# Minibinder design review: transcriptional repressor SmtB homolog

Target sequence: MTEVCKVYEEHLDKILEAQAKIPEEEAVLEAADFFDALGNPTRLKILLALMEAGELCTCDLSAITKLSVSAISHQLRILKDRKIVTYRKDGKNVFYRLDDEHIRGILRTALAHLSEVK

Starting binder: DEFEEEFERAVEEAERLGQIILRFRREAGSNEDLQEIVDELEDNLDVLEDTLEEFERAARRGNRRSMRRVLRDIAEVIADIQDIADDFERALQ

Predicted structure:
């Protein structure tokens, strides 16, 4: 038995418990895609604006980010398809918001962590 | 494979659109309305370039579901750029 094998036997219960709690590969890949969608600076600006304002239309977001309405619309479509934002219609206007409290919580926790490290 | 072939065609189209947009910038000259259309084209080209990078990351991960999703996003952005480019050409004439 190598030294690695000896350590493995001593921690087997911890290893098995951890393995049992890791989701199936498909779910892990889906989580990775979710975080990848958040890892875009333009999309982060959109999400942070929505977090502060509650709801914003495409024109509001265009003004905030200084990007064209069409470019913002593509970003919003990407976020909506991944269930990171949702919208409601009010006549011809479409107002976007964060999809639920979990998205808001992730953003707030990330910002809080980053302020602690500087 | 089928996704990688579609991606390569999209990269070629992005390069072609980039050259067209450079030409449009020159043709717009001092016309402010045409320059605004070129600005919109450049914003959407940036979206396209970001989305092409997302495909490369999905491909490195072997995530075929994500690759398919991102290819759909790529196709939609290309179509919008092409439509805006057609608007430019009509406005130039």
């Amino acid at each position: 038995m190598t030294e690695v094998c000896k350590v493995y036997e001593e921690h087997l219960d911890k290893i098995l418990e951890a393995q049992a709690k890791i989701p199936e590969e498909e779910a892990v890949l889906e989580a990775a895609d979710f975080f990848d969608a958040l890892g875009n600076p333009t999309r982060l600006k959109i999400l942070l604006a929505l977090m502060e304002a509650g709801e914003l239309c495409t024109c509001d977001l265009s003004a905030i980010t200084k990007l064209s309405v069409s470019a913002i619309s593509h970003q919003l479509r990407i976020l909506k398809d991944r269930k990171i934002v949702t919208y409601r219609k009010d006549g011809k206007n479409v107002f976007y918001r964060l999809d639920d409290e979990h998205i808001r919580g992730i953003l707030r926790t990330a910002l809080a962590h980053l302020s602690e490290v500087k | 494979d089928e996704f990688e072939e579609e991606f390569e065609r999209a990269v070629e189209e992005a390069e072609r659109l980039g050259q067209i947009i450079l030409r449009f910038r020159r043709e717009a000259g001092s016309n402010e309305d045409l320059q605004e259309i070129v600005d919109e084209l450049e914003d959407n080209l940036d979206v396209l370039e970001d989305t092409l990078e997302e495909f490369e990351r999905a491909a490195r991960r072997g995530n075929r579901r994500s690759m398919r999703r991102v290819l759909r996003d790529i196709a939609e952005v290309i179509a919008d750029i092409q439509d805006i480019a057609d608007d430019f050409e009509r406005a130039l004439q």

All structures here were modeled, and every verdict on binding is a prediction drawn from those models rather than a measurement.

## The polar faces of helices 2 and 3

In round 1, the grip of the p.Asn44Gln + p.Arg65Tyr variant was predicted to loosen relative to the starting design, the initial reference. Binder Asn44, in helix 2, had hydrogen-bonded to target Ser70 and rested against Ala71. Binder Arg65, in helix 3, had formed salt bridges with target Glu26 and Glu30. The variant could not be placed reliably, so either the longer amide or the lost charge may have been responsible.

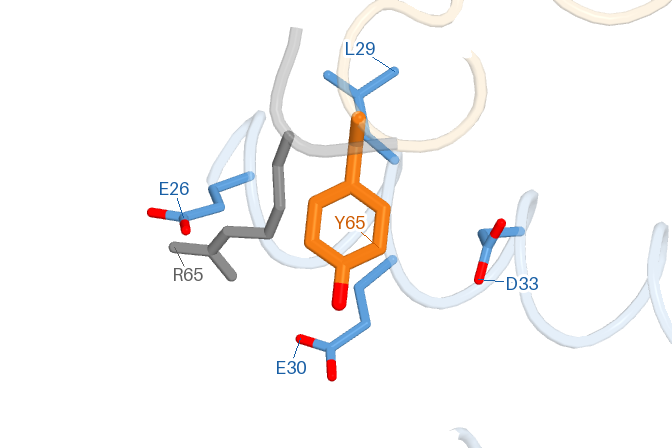
The p.Arg65Tyr change near target Glu26, Leu29, Glu30 and Asp33, with the old side chain gray, the new one orange and target residues blue. Dashes in these pictures mark polar contacts in a single prediction; a bond that most other predictions lack is treated as absent in the text.

In round 2, p.Glu40Val + p.Arg65Val pushed predicted binding sharply downward. Binder Glu40, in helix 2, had lain against target Ser68 and hydrogen-bonded to Ser70. Valine can form neither that bond nor the salt bridges of binder Arg65, and it suits helices less well. No dependable complex emerged to separate these possibilities.

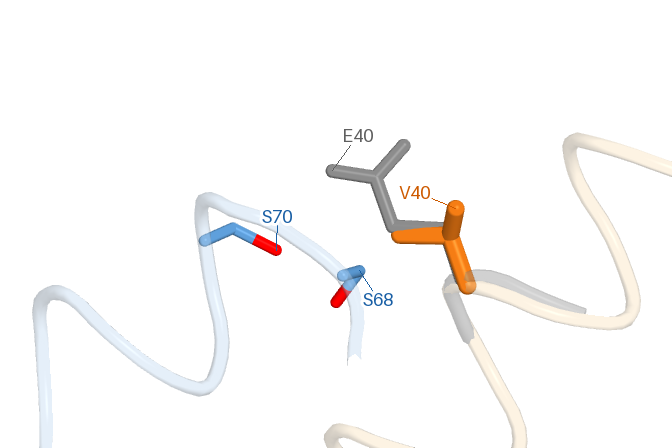
The p.Glu40Val change, overlaid on the earlier design's pose, with target Ser68 and Ser70.

For round 3, the computed binding call for p.Glu4Gln + p.Ser30Asp was essentially no change. Neither binder position, in helix 1 and a loop respectively, had lasting contact with the target before or after, which probably explained the indifference. The reference stayed as it was.

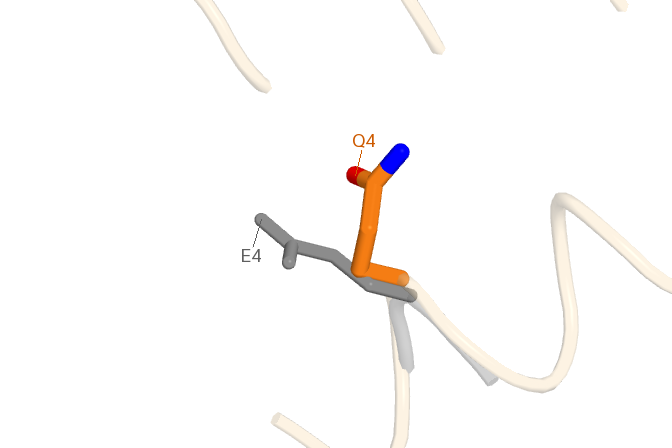
The p.Glu4Gln change, with no target residue near enough to be drawn.

Round 4 tested p.Asp43Pro + p.Arg61Asp + p.Ser66Ala + p.Asp80Glu, and the modeled grip loosened greatly. Binder Asp43 had nestled against target Leu67 and Ser68, hydrogen-bonding to the serine's side chain and backbone. Binder Arg61 had paired with target Asp36, while binder Ser66 and Asp80 had hydrogen-bonded to target Asp33 and His74, respectively. The new arrangement was uncertain, but proline within helix 2 and an acid facing target Asp36 were both plausible liabilities.

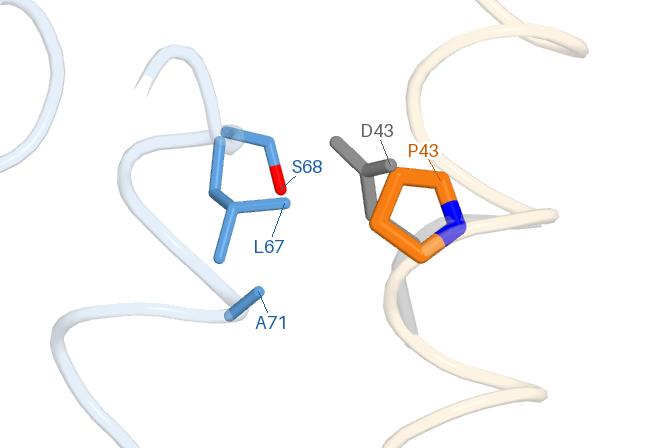
The p.Asp43Pro change, overlaid on the earlier design's pose, with target Leu67, Ser68 and Ala71.

In round 5, p.Glu40His + p.Glu76Ser + p.Val77Ser + p.Asp80His moved expected binding downward. On helix 3, binder Glu76 had formed a salt bridge with target Arg77, and binder Val77 and Asp80 had both leaned on target His74. The variant had no well-defined position on the target. Removing three acids and a nonpolar contact may have stripped too much from this end of the interface.

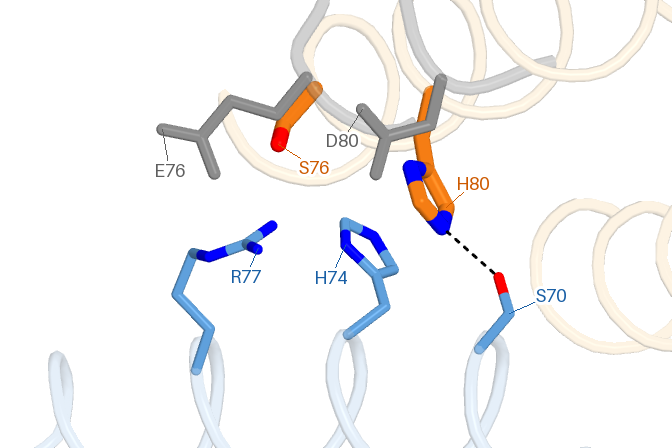
The p.Asp80His and p.Glu76Ser changes with target Ser70, His74 and Arg77.

## The middle of the interface, around target Ile78

For round 6, the predicted call for p.Ser30Asp + p.Thr51Leu + p.Arg65Lys + p.Glu76Asp was a large gain. Binder Thr51, in helix 2, had made no persistent contact, whereas leucine reached target Ile78. Binder Asp30 stayed clear of the target, Lys65 failed to keep the arginine's salt bridges, and the shorter Asp76 only grazed target His74 and Arg77.

Burying leucine against isoleucine was the likeliest benefit, although it was not tested alone. The result also showed that the original salt bridges from binder positions 65 and 76 were dispensable in this combination. All four changes entered the reference.

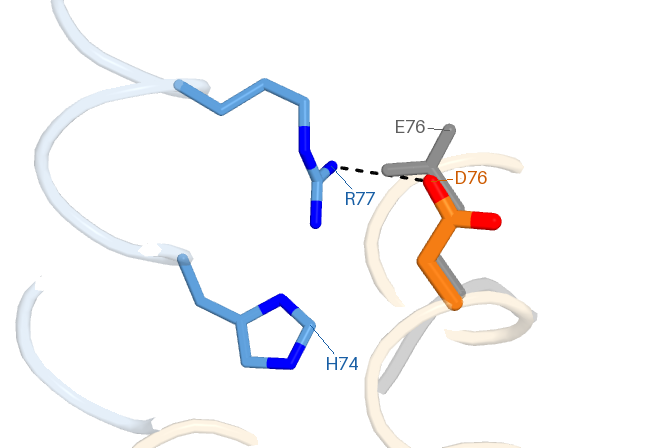
The p.Glu76Asp change with target His74 and Arg77.

In round 7, the grip of the p.Glu54Lys + p.Asp80Asn variant was computed to loosen severely. Binder Glu54, in helix 2, had paired with target Arg43 despite lying near the acidic Asp36. Lysine would ease that repulsion but confront the arginine with another positive charge. Asparagine at binder position 80 also removed the charge beside target His74. Without a trustworthy model of the complex, neither explanation could be singled out.

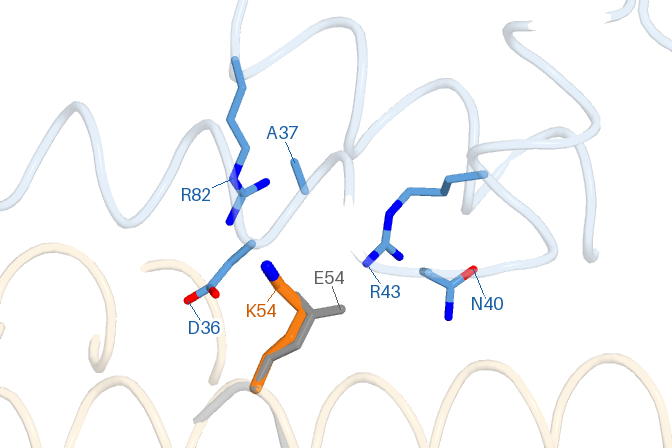
The p.Glu54Lys change with target Asp36, Ala37, Asn40, Arg43 and Arg82.

In round 8, p.Asp50Ser + p.Leu51Ala + p.Arg57Tyr + p.Arg61Lys drove predicted binding far downward. All four lay in helix 2. Binder Asp50 had hydrogen-bonded to target Asn40, Leu51 had covered target Ile78, and both binder arginines had formed salt bridges with target Asp36. No settled binding mode was found. The smaller residues probably fell short of their partners, and tyrosine could not replace a charge pair.

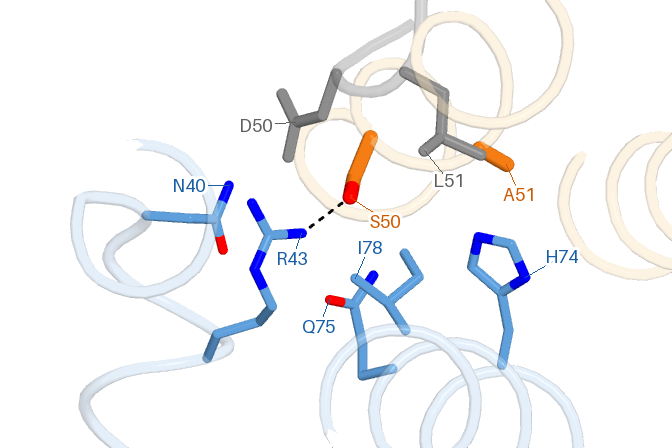
The p.Asp50Ser and p.Leu51Ala changes with target Asn40, Arg43, His74, Gln75 and Ile78.

## The loop and helix 3, from target Asp33 to His74

For round 9, the modeled binding call for p.Ser66Ala was no appreciable change. Binder Ser66, early in helix 3, had hydrogen-bonded to target Asp33, and alanine simply rested against the same residue. The hydroxyl therefore seemed optional, perhaps because alanine's preference for helices offset its loss. The change was not kept.

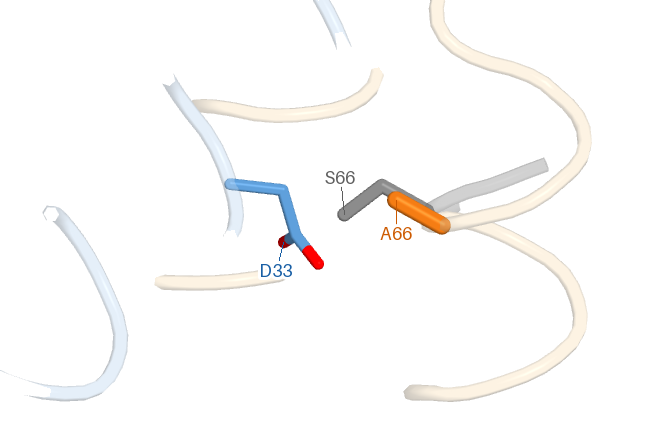
The p.Ser66Ala change with target Asp33.

In round 10, the grip of the p.Asn63Gln + p.Asp80Glu variant was predicted to loosen markedly. In the binder's loop, Gln63 preserved the asparagine's contact with target Leu29, including a backbone hydrogen bond. Binder Glu80 touched target Ser70 and His74 but lost the aspartate's hydrogen bond to the histidine, and binder Asp73 came away from target Ile78. This pointed toward the extra length at position 80, without isolating it.

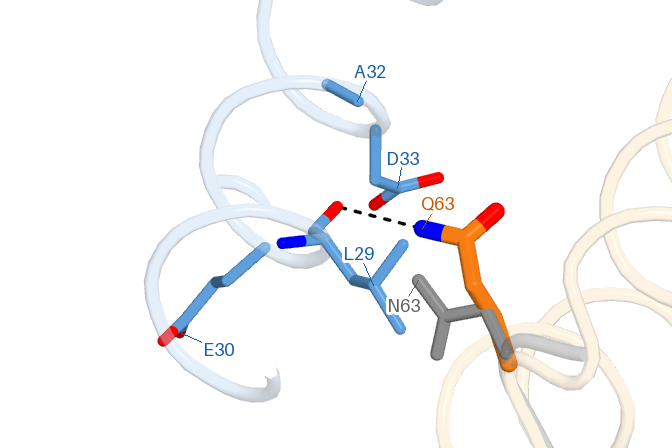
The p.Asn63Gln change with target Leu29, Glu30, Ala32 and Asp33.

In round 11, p.Ser66Lys + p.Val77His sent computed binding steeply downward. Binder Ser66 had faced target Asp33, and binder Val77 had sat against target His74. Lysine might have been expected to suit the aspartate, but both replacements were bulkier and may have crowded the interface. The variant's placement was too uncertain to tell.

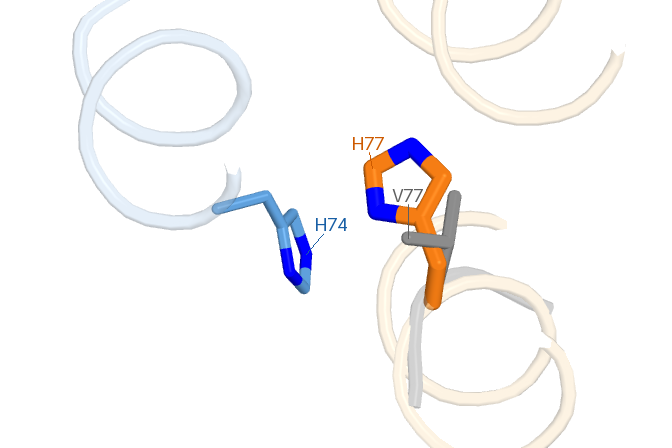
The p.Val77His change, overlaid on the earlier design's pose, with target His74.

For round 12, the predicted call for p.Asn63Phe was a gain. The binder's loop gave up its hydrogen bond to the backbone of target Leu29, and the ring instead spread across Leu29, Glu30 and Asp33. Binder Lys65 also came to lie on target Glu30, while binder Arg57 lost its close packing with target Asp36. Broader surface coverage apparently outweighed the lost bond, and this variant became the reference.

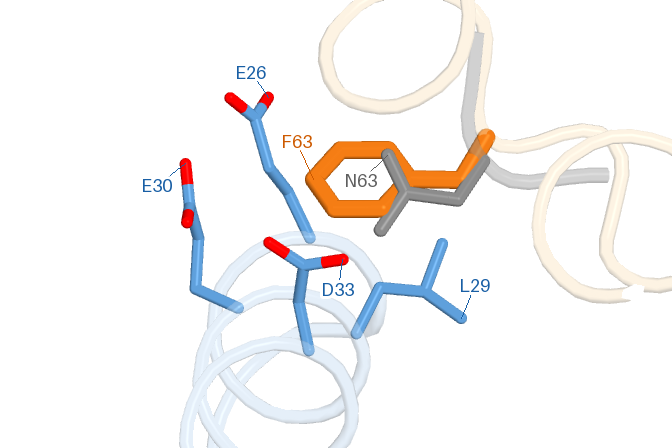
The p.Asn63Phe change with target Glu26, Leu29, Glu30 and Asp33.

Round 13 introduced p.Phe63Ser + p.Ser66Ala, and the modeled grip tightened. Binder Ser63 exchanged the ring's broad contact for a hydrogen bond to target Asp33, while Ala66 gave up the serine's bond to that residue and sat against it. Binder Glu54 gained a salt bridge with target Arg82, though it again neared Asp36, and binder Arg57 settled back onto that aspartate. Some contacts with target Leu29 and Glu30 disappeared.

Since p.Ser66Ala alone had made little difference earlier, the benefit probably came from Ser63 or from the pairing. Position 63 evidently did not require an aromatic residue. Both changes were carried forward.

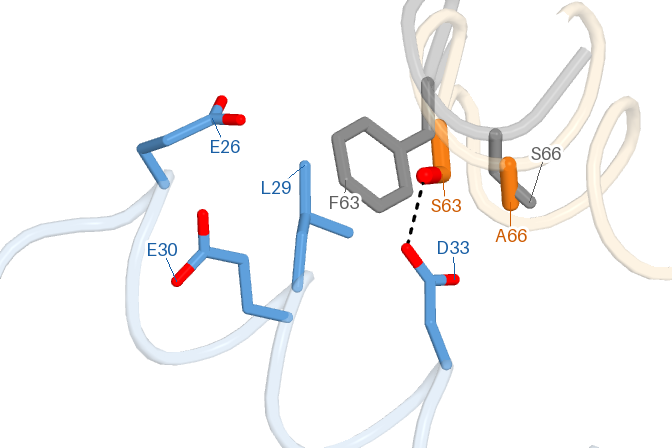
The p.Phe63Ser and p.Ser66Ala changes with target Glu26, Leu29, Glu30 and Asp33.

## Helix 2, from target Ser68 to Arg43

In round 14, p.Glu40Lys + p.Asp43Leu + p.Glu54Asp + p.Ser63Lys pushed expected binding a long way down. Binder Glu40 and Asp43 had hydrogen-bonded to target Ser70 and Ser68, binder Glu54 had bridged target Arg43 and Arg82, and binder Ser63 had bonded to target Asp33. No credible complex resulted. Lysine and leucine side chains cannot accept the serines' hydrogen bonds, and aspartate may have been too short to span both arginines.

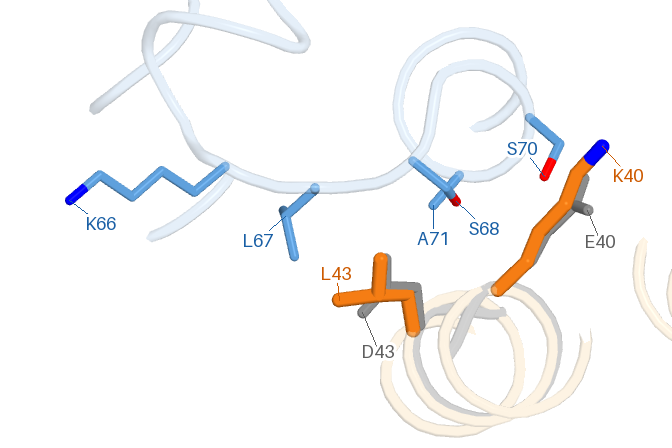
The p.Asp43Leu and p.Glu40Lys changes, overlaid on the earlier design's pose, with target Lys66, Leu67, Ser68, Ser70 and Ala71.

For round 15, the computed binding call for p.Glu40Ser + p.Asp50Glu was a loss. Binder Ser40 only brushed target Ser68 and Ser70, losing the glutamate's hydrogen bond. Binder Glu50 kept the bond to target Asn40 and added one to Gln75. The weakened contact at binder position 40 was the more visible cost, and the added bond did not rescue the pair.

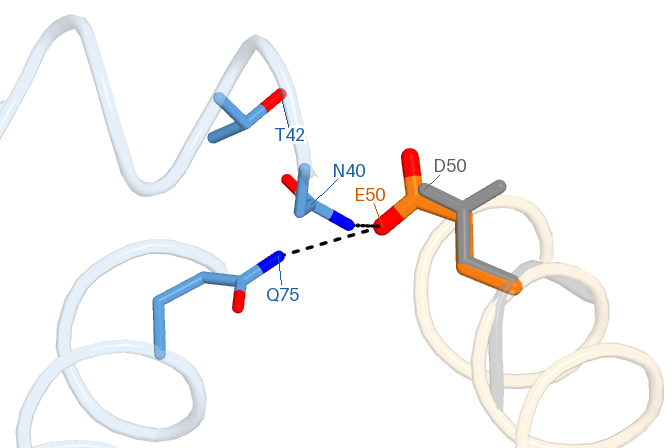
The p.Asp50Glu change with target Asn40, Thr42 and Gln75.

In round 16, the grip of the p.Glu40Gln + p.Asn44Asp + p.Leu51Phe + p.Glu54Gln variant was predicted to loosen substantially. Some contacts grew: binder Asp44 bonded to target Ser70 and the backbone of Ala71, binder Phe51 reached target His74 as well as Ile78, and binder Asp50 paired with target Arg43.

However, both new glutamines scarcely met their former partners. Binder Asp43 also lost its bond to the side chain of target Ser68, and binder Arg57 approached the like-charged target Arg43. Because glutamine is about the size of glutamate, charge probably mattered at one or both of binder positions 40 and 54.

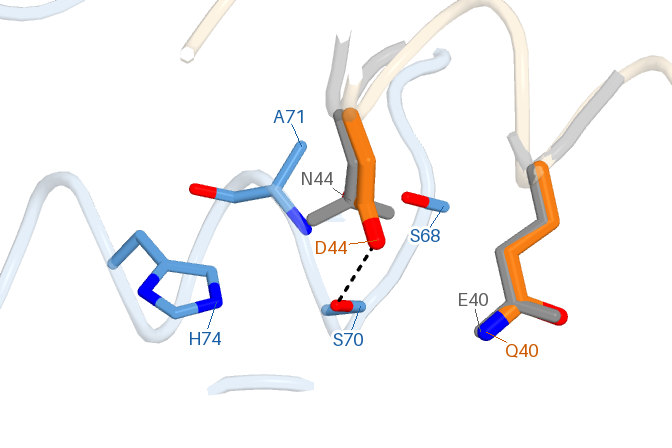
The p.Asn44Asp and p.Glu40Gln changes with target Ser68, Ser70, Ala71 and His74.

## The whole interface

The best design was the round 13 reference, carrying p.Ser30Asp + p.Thr51Leu + p.Asn63Ser + p.Arg65Lys + p.Ser66Ala + p.Glu76Asp. It was predicted to bind far better than the start, with a confidently modeled interface.

Final binder: DEFEEEFERAVEEAERLGQIILRFRREAGDNEDLQEIVDELEDNLDVLEDLLEEFERAARRGSRKAMRRVLRDIADVIADIQDIADDFERALQ

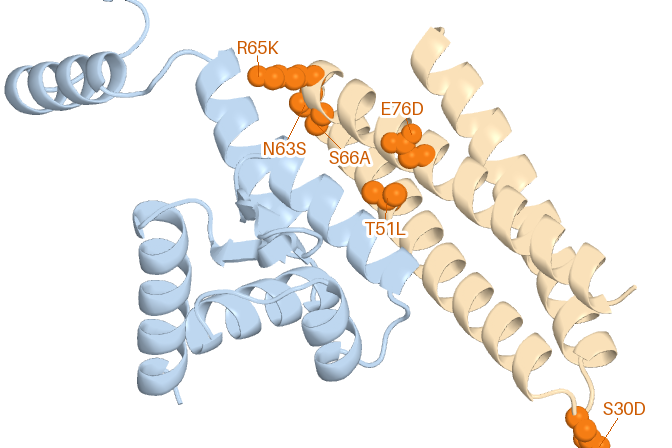
The final complex, with the target pale blue, the binder pale orange and side chains that differ from the start as orange spheres.

The predictions favored a small nonpolar center, with binder Leu51 on target Ile78, binder Val47 on target Ala71 and binder Val77 on target His74. Around it, they favored acids at binder Glu40 and Asp43 for target Ser70 and Ser68, Asp50 for target Asn40, and Asp80 for target His74. Binder Asn44 added another bond to target Ser70. Binder Glu54 met target Arg43 and Arg82, and binder Asp73 shared the latter.

Opposite the target's acidic stretch of Glu30, Asp33 and Asp36, the preferred design placed basic binder residues: Arg57, Arg61, Lys65 and Arg69. Among them sat a small hydrogen-bond donor, Ser63, and a compact Ala66.

The models argued against replacing binder Glu40, Glu54 or Asp80, even with close relatives, and against proline in helix 2, an acid at position 61, or added bulk at positions 66 and 77. Those warnings all came from combined changes, so each remained an inference about the individual residue.